# Side-chain substitutions in a minibinder against a Bacteroidota thioredoxin family protein

The site on this thioredoxin family protein from Bacteroidota posed a mixed chemical problem. Aromatic rings and prolines, many of them in loops, lay among flexible, positively charged side chains. A 69-residue helical minibinder had to cover the nonpolar surface while accommodating those charges.

Target sequence: MKNYLLLILTVAFTAFISCSQNKSSNEHGWINNYEKGLEIAKQENKHVFLFFTGSDWCPPCKKLHHDVLETPEFEQFAKDNLVLVLMDFPRKPENKLSAEQTKYNKSMSRKFAVRGFPTAVILDKDGKEINRWVGYRPTDLQSTLDKYRDAIK

Starting binder: YRRRVLYRYRDNPRLYRRMRRVYFRLLREGNEDLAEIFLEMVANIDPEYDSEDLEEQLDFIVDFLRDLA

Co-folded model of the target and the binder:
């Protein structure tokens, strides 16, 4: 009886906290911390998909997001194989990240020598870079997904 | 990267002059490493975007280089 009541309260409390605090990871399972992403990738035996983007100013970034990253096909592939890490660089005042997150994202762009947007990097669970793509030239969904699938096999 | 990357923009004279000003200012200031990074980032822009989108991307690149300095 007491253990049942504690279990119900614990589950409800955990669910409430997770719902109200889910913003530490971006919508659809994106997180904003690379070191955490590596930790999860090691625990779950996955690769890291590290995505450098300009969500409110970068036309090819927006196009890649729409054509590929928002699709059910990508979401299913990512669910099974990837930890998604977002490094955003918004410019509009209403989209500004915290000072801490802005500084962190800049430090990651230096670490990975980012020289264009978008930049997608696939790393193994030990942080070894497997492949990267700079820019986005629209082709088709399957062609783009095949590049990501090939990087992790 | 080579400064001929900027020639892609010769038919957009306002943007081309602005890019050249940024590049040669970096060289004059002795920032040859940043000038090379600038050319690399410009090389990664698709020149077929309209002029407003290209100016916005250049604005970002200029601010990005400032943070690297």
């Amino acid at each position: 009886m007491k253990n049942y009541l504690l279990l119900i309260l614990t589950v409800a409390f955990t669910a409430f906290i997770s719902c109200s605090q889910n913003k530490s990871s971006n919508e659809h399972g994106w997180i904003n911390n690379y070191e955490k992403g590596l930790e999860i990738a090691k625990q779950e035996n996955k690769h890291v998909f590290l995505f450098f983007t300009g969500s409110d100013w970068c036309p090819p970034c927006k196009k890649l997001h729409h054509d590929v990253l928002e699709t059910p096909e990508f979401e299913q592939f990512a669910k099974d194989n990837l930890v998604l890490v977002l490094m955003d660089f918004p410019r509009k005042p209403e989209n500004k990240l915290s000072a801490e997150q802005t500084k962190y994202n800049k430090s990651m762009s230096r670490k990975f020598a980012v020289r264009g947007f978008p930049t997608a990097v696939i790393l193994d669970k030990d942080g070894k870079e497997i492949n990267r793509w700079v820019g986005y030239r629209p082709t088709d969904l399957q062609s783009t997904l095949d590049k990501y699938r090939d990087a992790i096999k | 990267y080579r400064r001929r990357v900027l020639y892609r923009y010769r038919d957009n004279p306002r943007l081309y002059r602005r890019m050249r000003r940024v590049y040669f200012r970096l060289l004059r200031e002795g920032n040859e490493d940043l000038a090379e990074i600038f050319l690399e980032m410009v090389a990664n822009i698709d020149p077929e975007y309209d002029s407003e989108d290209l100016e916005e991307q250049l604005d970002f690149i200029v601010d990005f280089l400032r943070d690297l300095a």

All structures and changes in binding described here were predicted, and none was measured.

Initially, binder helix 3 lay against target Arg115 and Val134, and helix 4 ran from target Trp57 and Pro59 past Phe89, Arg91 and Phe117 to Lys106 and Arg110. Each candidate was made from, and compared with, the best design so far, called the template.

## M41F

M41F, in helix 3, was predicted to impair binding. Methionine had touched only target Arg115, whereas the ring also reached Gly116 and Phe117. Binder Phe64 lost its own contact with Phe117, so the gain may have come at a neighbour's expense.

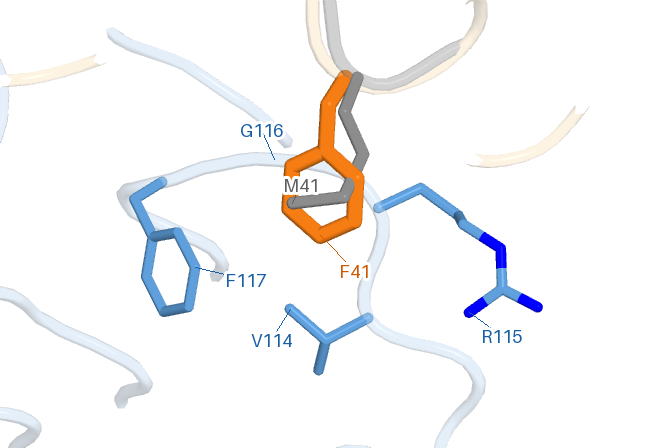
M41F beside target Val114, Arg115, Gly116 and Phe117, with the old side chain gray, the new one orange and target residues blue. Only one of the repeated predictions is pictured each time, with dashes for its possible hydrogen bonds; some don't hold up in repeat predictions, and the text doesn't count them.

## E48D

With E48D, the modelled interface improved, and the candidate became the template. This loop substitution shortened the side chain and kept its charge. Neither residue contacted the target steadily, so the contacts did not explain the gain.

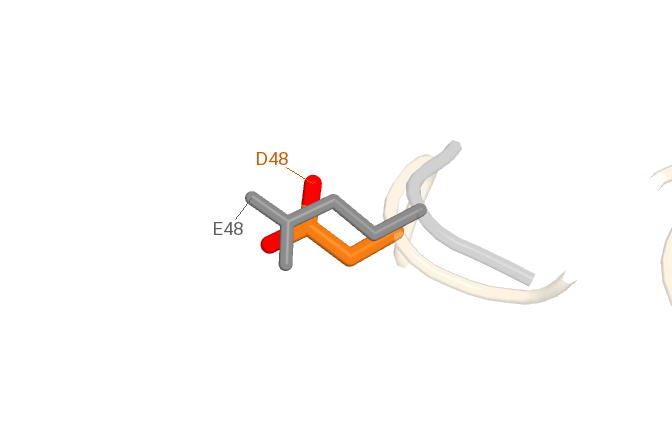
E48D, with no target residue near enough to be drawn.

## I37F+N44D+L68I

The modelled interface deteriorated sharply under I37F+N44D+L68I, and no reliable binding arrangement emerged. Ile37 had packed against target Arg115 and Leu68 against Arg110, while Asn44 had hydrogen-bonded to the Arg115 backbone and touched Val134. This candidate could not separate the three effects.

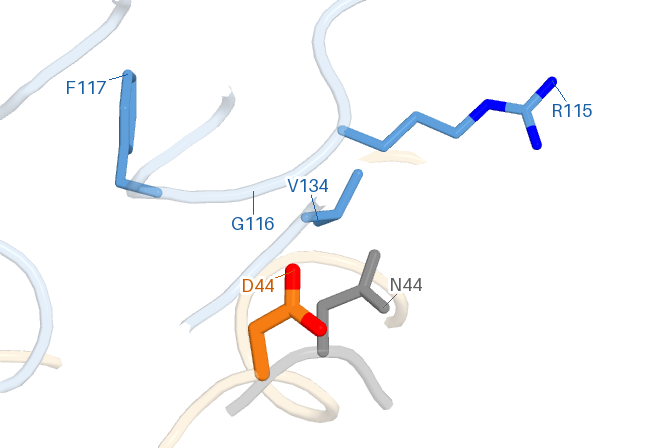
N44D with target Arg115, Gly116, Phe117 and Val134.

## D53Y+E56Y

D53Y+E56Y, in helix 4, was expected to hurt. Tyr53 extended the aspartate's contact with target Pro59 to Trp57, Cys58 and Pro60. Tyr56 packed against Trp57, which glutamate had only grazed, and against Arg91.

Elsewhere, binder Phe64 gained contact with target Arg110, but Phe60 lost Trp57, Asp67 stopped packing against Lys106, and the Asp63 salt bridge moved from Arg91 to Lys106. The added rings may have disturbed the seating of the helix.

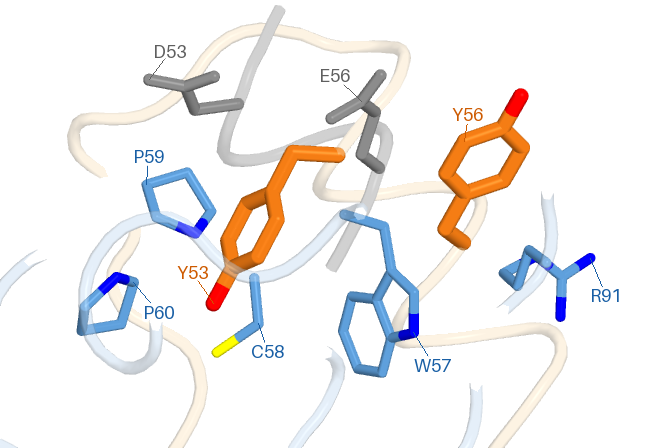
D53Y+E56Y with target Trp57, Cys58, Pro59, Pro60 and Arg91.

## I37D+E40D

A large loss of binding was predicted for I37D+E40D, which could not be placed confidently on the target. Both original residues had packed against target Arg115, Glu40 also forming a salt bridge. Short aspartates plausibly offered too little reach and nonpolar surface, despite their complementary charge.

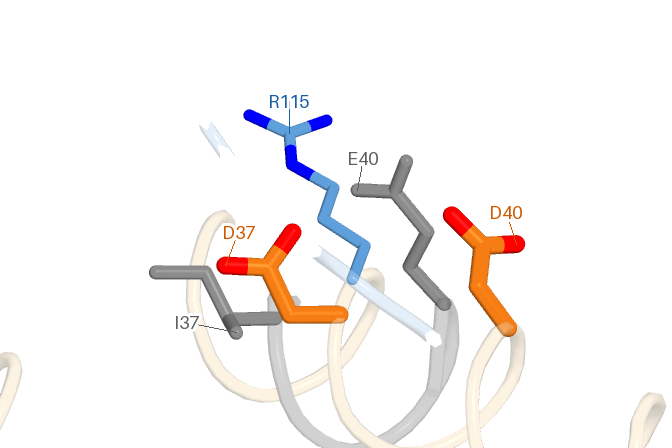
I37D+E40D beside target Arg115.

## D63Q+D67Q

D63Q+D67Q was expected to hurt considerably, and its position on the target was uncertain. Asp63 had formed a salt bridge with target Arg91, and Asp67 with Lys106. Neutral amides cannot form such ion pairs, which probably weakened the hold of helix 4 on this basic surface.

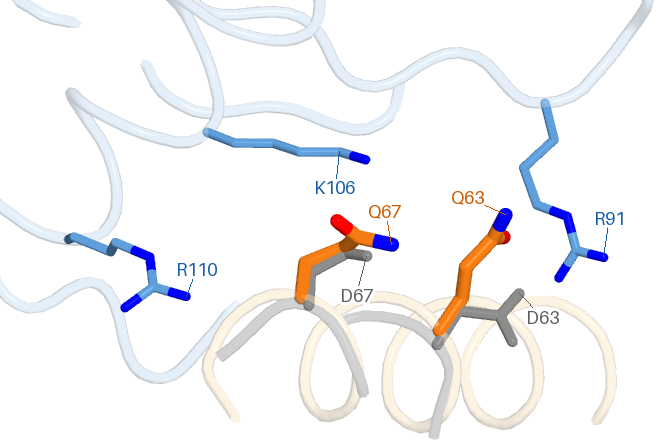
D63Q+D67Q with target Arg91, Lys106 and Arg110.

## M41F

On the template carrying Asp48, M41F made the modelled interface deteriorate. The ring again added target Gly116 and Phe117 to the Arg115 contact, and binder Glu56 gained packing against Trp57. No contact was lost, leaving the decline unexplained.

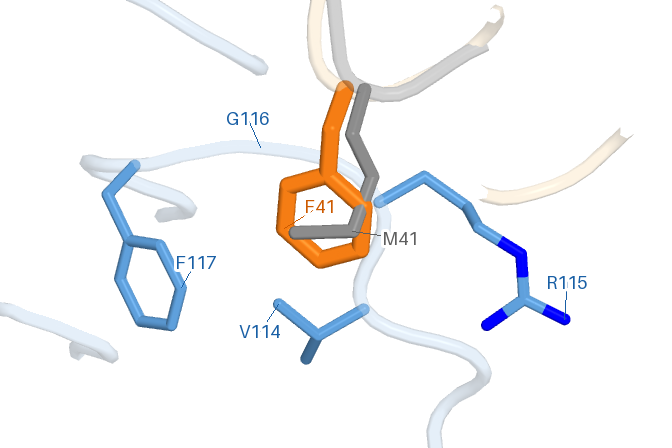
M41F against target Val114, Arg115, Gly116 and Phe117.

## Q57M+F64N

Q57M+F64N was predicted to improve binding and was carried forward. Met57 kept the glutamine's contacts with target Trp57 and Pro59, offering those rings a less polar partner. Asn64 exchanged the phenylalanine's packing against Ser109 and Phe117 for a hydrogen bond to Lys106. Binder Glu56 also gained contact with target Trp57, and Leu68 shifted from Arg110 to Phe89. Either substitution, or both, could have supplied the benefit.

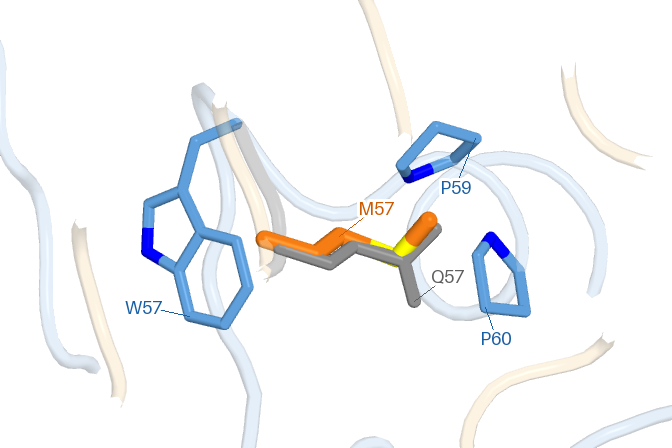
Q57M with target Trp57, Pro59 and Pro60.

## N44D

N44D alone was predicted to impair binding severely, leaving no dependable model of the complex. Asn44 had touched target Val134 and hydrogen-bonded to the Arg115 backbone. Aspartate has nearly the same shape but cannot donate a side-chain hydrogen bond, and it would bring charge beside the valine. This could also account for the earlier result with I37F+N44D+L68I.

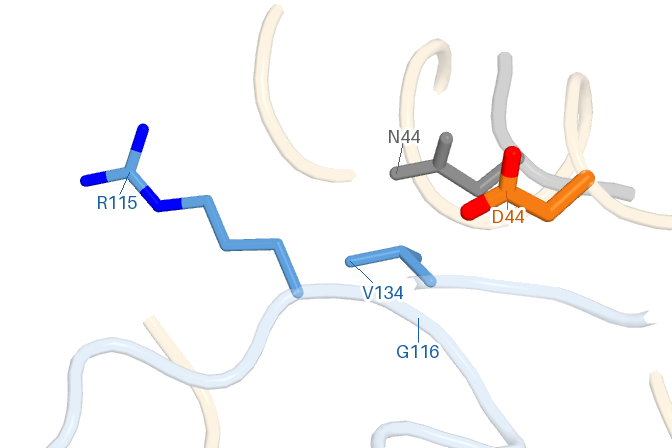
N44D near target Arg115, Gly116 and Val134.

## F60K

For F60K, the modelled interface deteriorated greatly, and the binder's placement became uncertain. Phe60 had sat among target Trp57, Phe89, Arg91 and Phe117. Lysine presumably filled this aromatic hollow poorly, while also bringing positive charge close to the arginine.

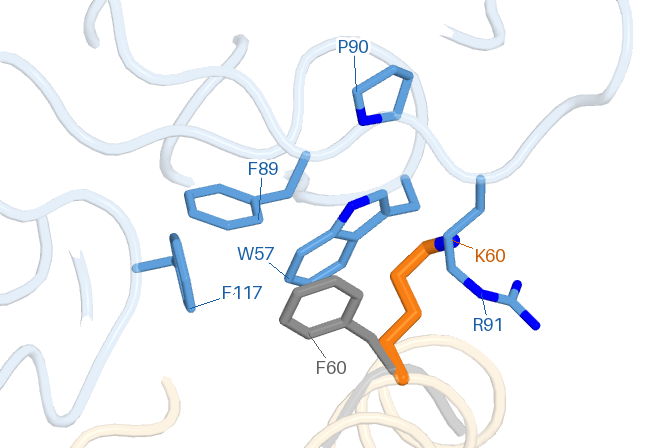
F60K laid onto the template's pose, with target Trp57, Phe89, Pro90, Arg91 and Phe117.

## D53K+L58M+D67E

D53K+L58M+D67E was expected to hurt badly and gave no trustworthy arrangement. Asp53 had touched target Pro59, Leu58 had lacked a steady partner, and Asp67 had engaged Lys106 and Arg110. Charge reversal at position 53 or a longer acid at 67 might have been responsible, but no substitution was isolated.

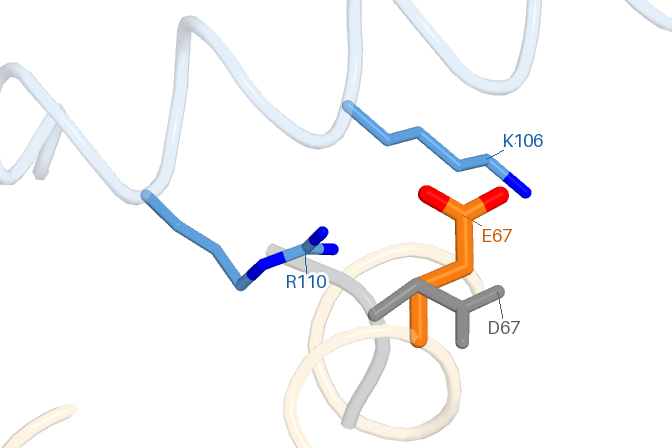
D67E laid onto the template's pose, beside target Lys106 and Arg110.

## E56D+D67W

Predicted binding fell steeply with E56D+D67W. Glu56 had packed against target Trp57 and paired with Arg91, whereas the shorter aspartate lost that salt bridge and scarcely reached the tryptophan. Trp67 added packing against Phe89 but gave up the salt bridge to Lys106. Binder Leu68 lost Phe89 and gained a backbone hydrogen bond with Arg115. The new contacts apparently did not compensate for the lost ion pairs.

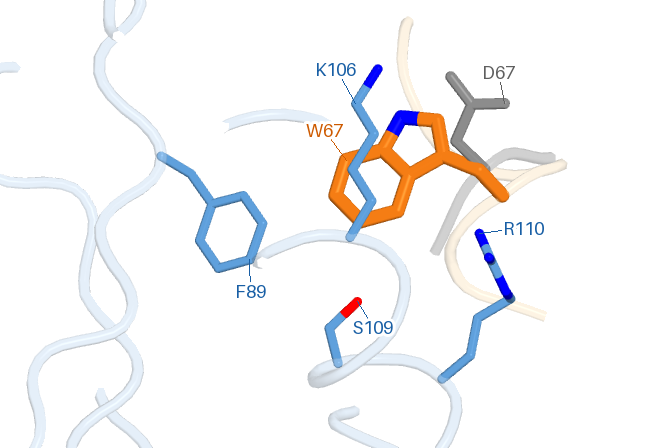
D67W with target Phe89, Lys106, Ser109 and Arg110.

## D67Q

On its own, D67Q was predicted to impair binding. Glutamine retained the packing against target Lys106 and the backbone hydrogen bond with Arg110. Only the salt bridge to Lys106 disappeared, suggesting that the charge of Asp67 itself mattered.

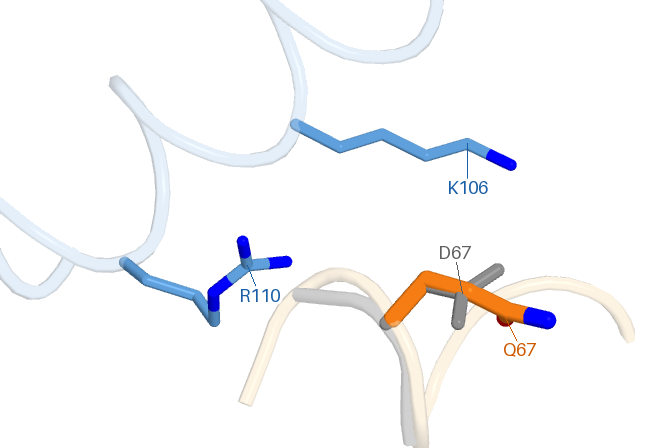
D67Q beside target Lys106 and Arg110.

## F24R+D53Y+L54P

F24R+D53Y+L54P caused the modelled interface to deteriorate markedly. Tyr53 again spread from target Pro59 to Trp57, Cys58 and Pro60. Binder Met57 traded Pro59 for Phe117, Asn44 gained Gly116, and Leu68 lost Phe89. Positions 24 and 54 had no steady target contact before or after, but arginine in helix 2 and proline in helix 4 may have destabilized the binder's own fold.

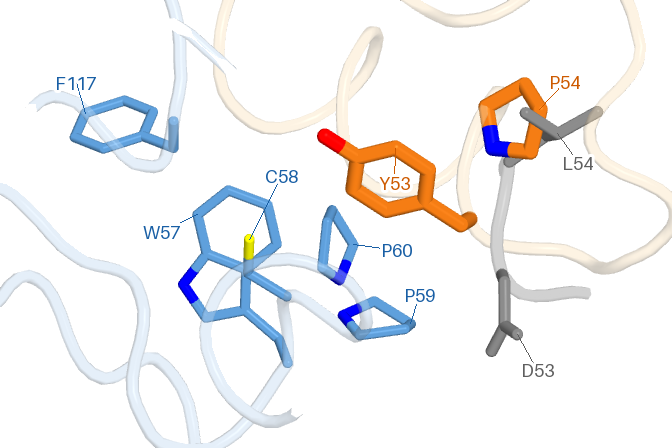
D53Y+L54P with target Trp57, Cys58, Pro59, Pro60 and Phe117.

## D46E+D59L+F60L

D46E+D59L+F60L was expected to hurt substantially, with no well-defined complex obtained. Asp46 had only brushed target Arg137, and Asp59 likewise Arg91. Removal of the Phe60 ring from the target's aromatic hollow was the likeliest cause, consistent with F60K, although leucine was not tested alone.

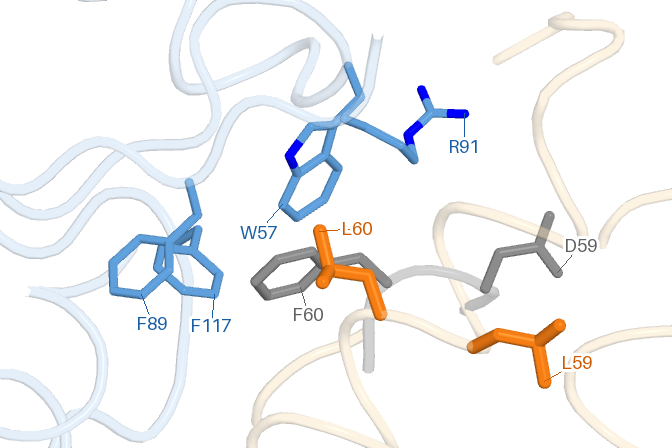
D59L+F60L with target Trp57, Phe89, Arg91 and Phe117.

## E40M+L68Y

A major impairment of binding was predicted for E40M+L68Y, whose placement was unreliable. Methionine could not reproduce the salt bridge from Glu40 to target Arg115. Tyrosine may also have been too bulky where Leu68 had packed against Phe89 and Lys106. Their separate costs remained unknown.

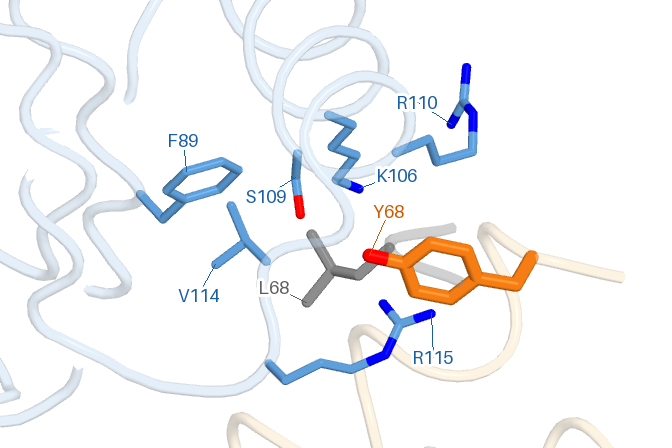
L68Y laid onto the template's pose, with target Phe89, Lys106, Ser109, Arg110, Val114 and Arg115.

## R2Y+M41F+A43E

The modelled interface improved with R2Y+M41F+A43E, which became the template. Where methionine had touched only target Arg115, Phe41 covered Val114 through Phe117, and binder Asp46 gained a salt bridge with Arg137. Positions 2 and 43 made no steady target contact before or after.

Because M41F alone had been unfavorable on earlier templates, the ring could not simply be credited. Its effect may have depended on the intervening Q57M+F64N, or the other substitutions may have helped indirectly.

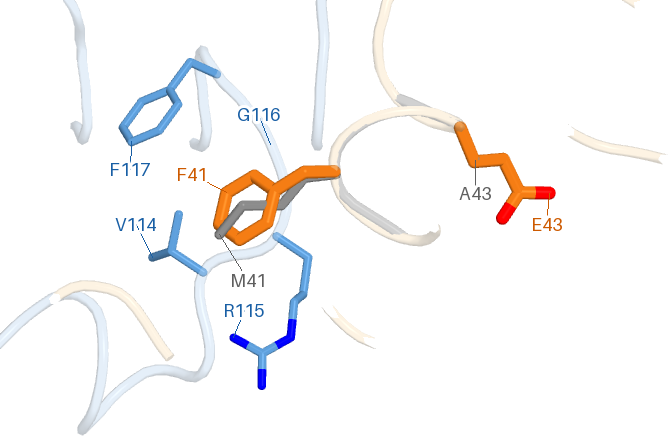
M41F+A43E with target Val114, Arg115, Gly116 and Phe117.

## I37N+E56Q

I37N+E56Q was expected to hurt. Asn37 kept the isoleucine's packing against target Arg115 and added a hydrogen bond. Gln56, however, lost the glutamate's salt bridge to Arg91 and most of its contact with Trp57. Those losses, or the greater polarity at position 37, may have outweighed the new bond.

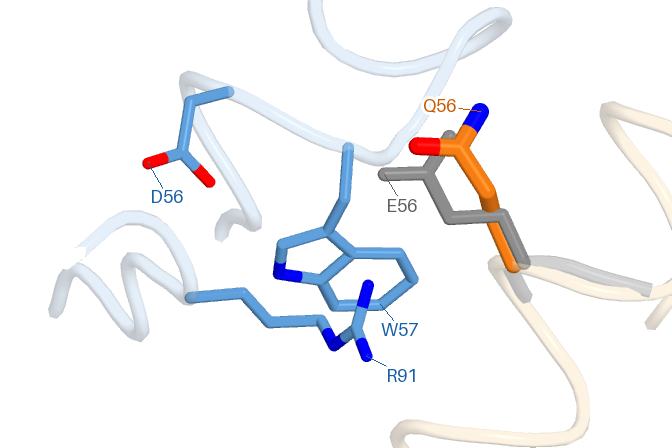
E56Q with target Asp56, Trp57 and Arg91.

## Final design

The best design carried R2Y+M41F+A43E+E48D+Q57M+F64N. Its interface was modelled with confidence, and its predicted binding was far better than that of the starting binder.

Final binder: YYRRVLYRYRDNPRLYRRMRRVYFRLLREGNEDLAEIFLEFVENIDPDYDSEDLEEMLDFIVDNLRDLA

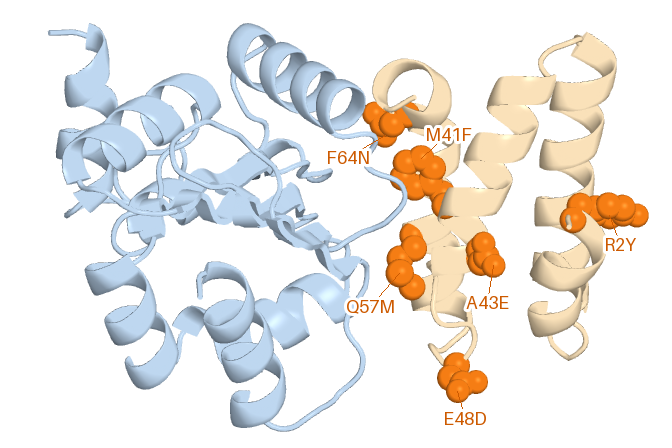
The final complex, with the target pale blue, the binder pale orange and side chains that differ from the start as orange spheres.

## What the target wants from a binder

The predictions favored an aromatic ring at binder position 60, among target Trp57, Phe89, Arg91 and Phe117, and an asparagine at 44 to meet the Arg115 backbone. They also favored well-placed acids: binder Glu40, Glu56 and Asp67 paired with target Arg115, Arg91 and Lys106, respectively, and Asp46 reached Arg137. Among these, only Asp67 was tested in isolation.

Binder Ile37, Tyr49 and Leu68 supplied packing against target Arg115, the two prolines and Phe89, respectively. Met57 and Asn64 were favored as a pair, and Phe41 only in combination with other substitutions.

The predictions argued against charge at positions 44 and 60, and generally against shortening or neutralizing the paired acids. Candidates with large rings at 53, 56, 67 or 68, or proline within helix 4, also fared worse, though each carried more than one substitution. Broader contact alone did not reliably improve predicted binding, particularly when it displaced existing packing or a salt bridge.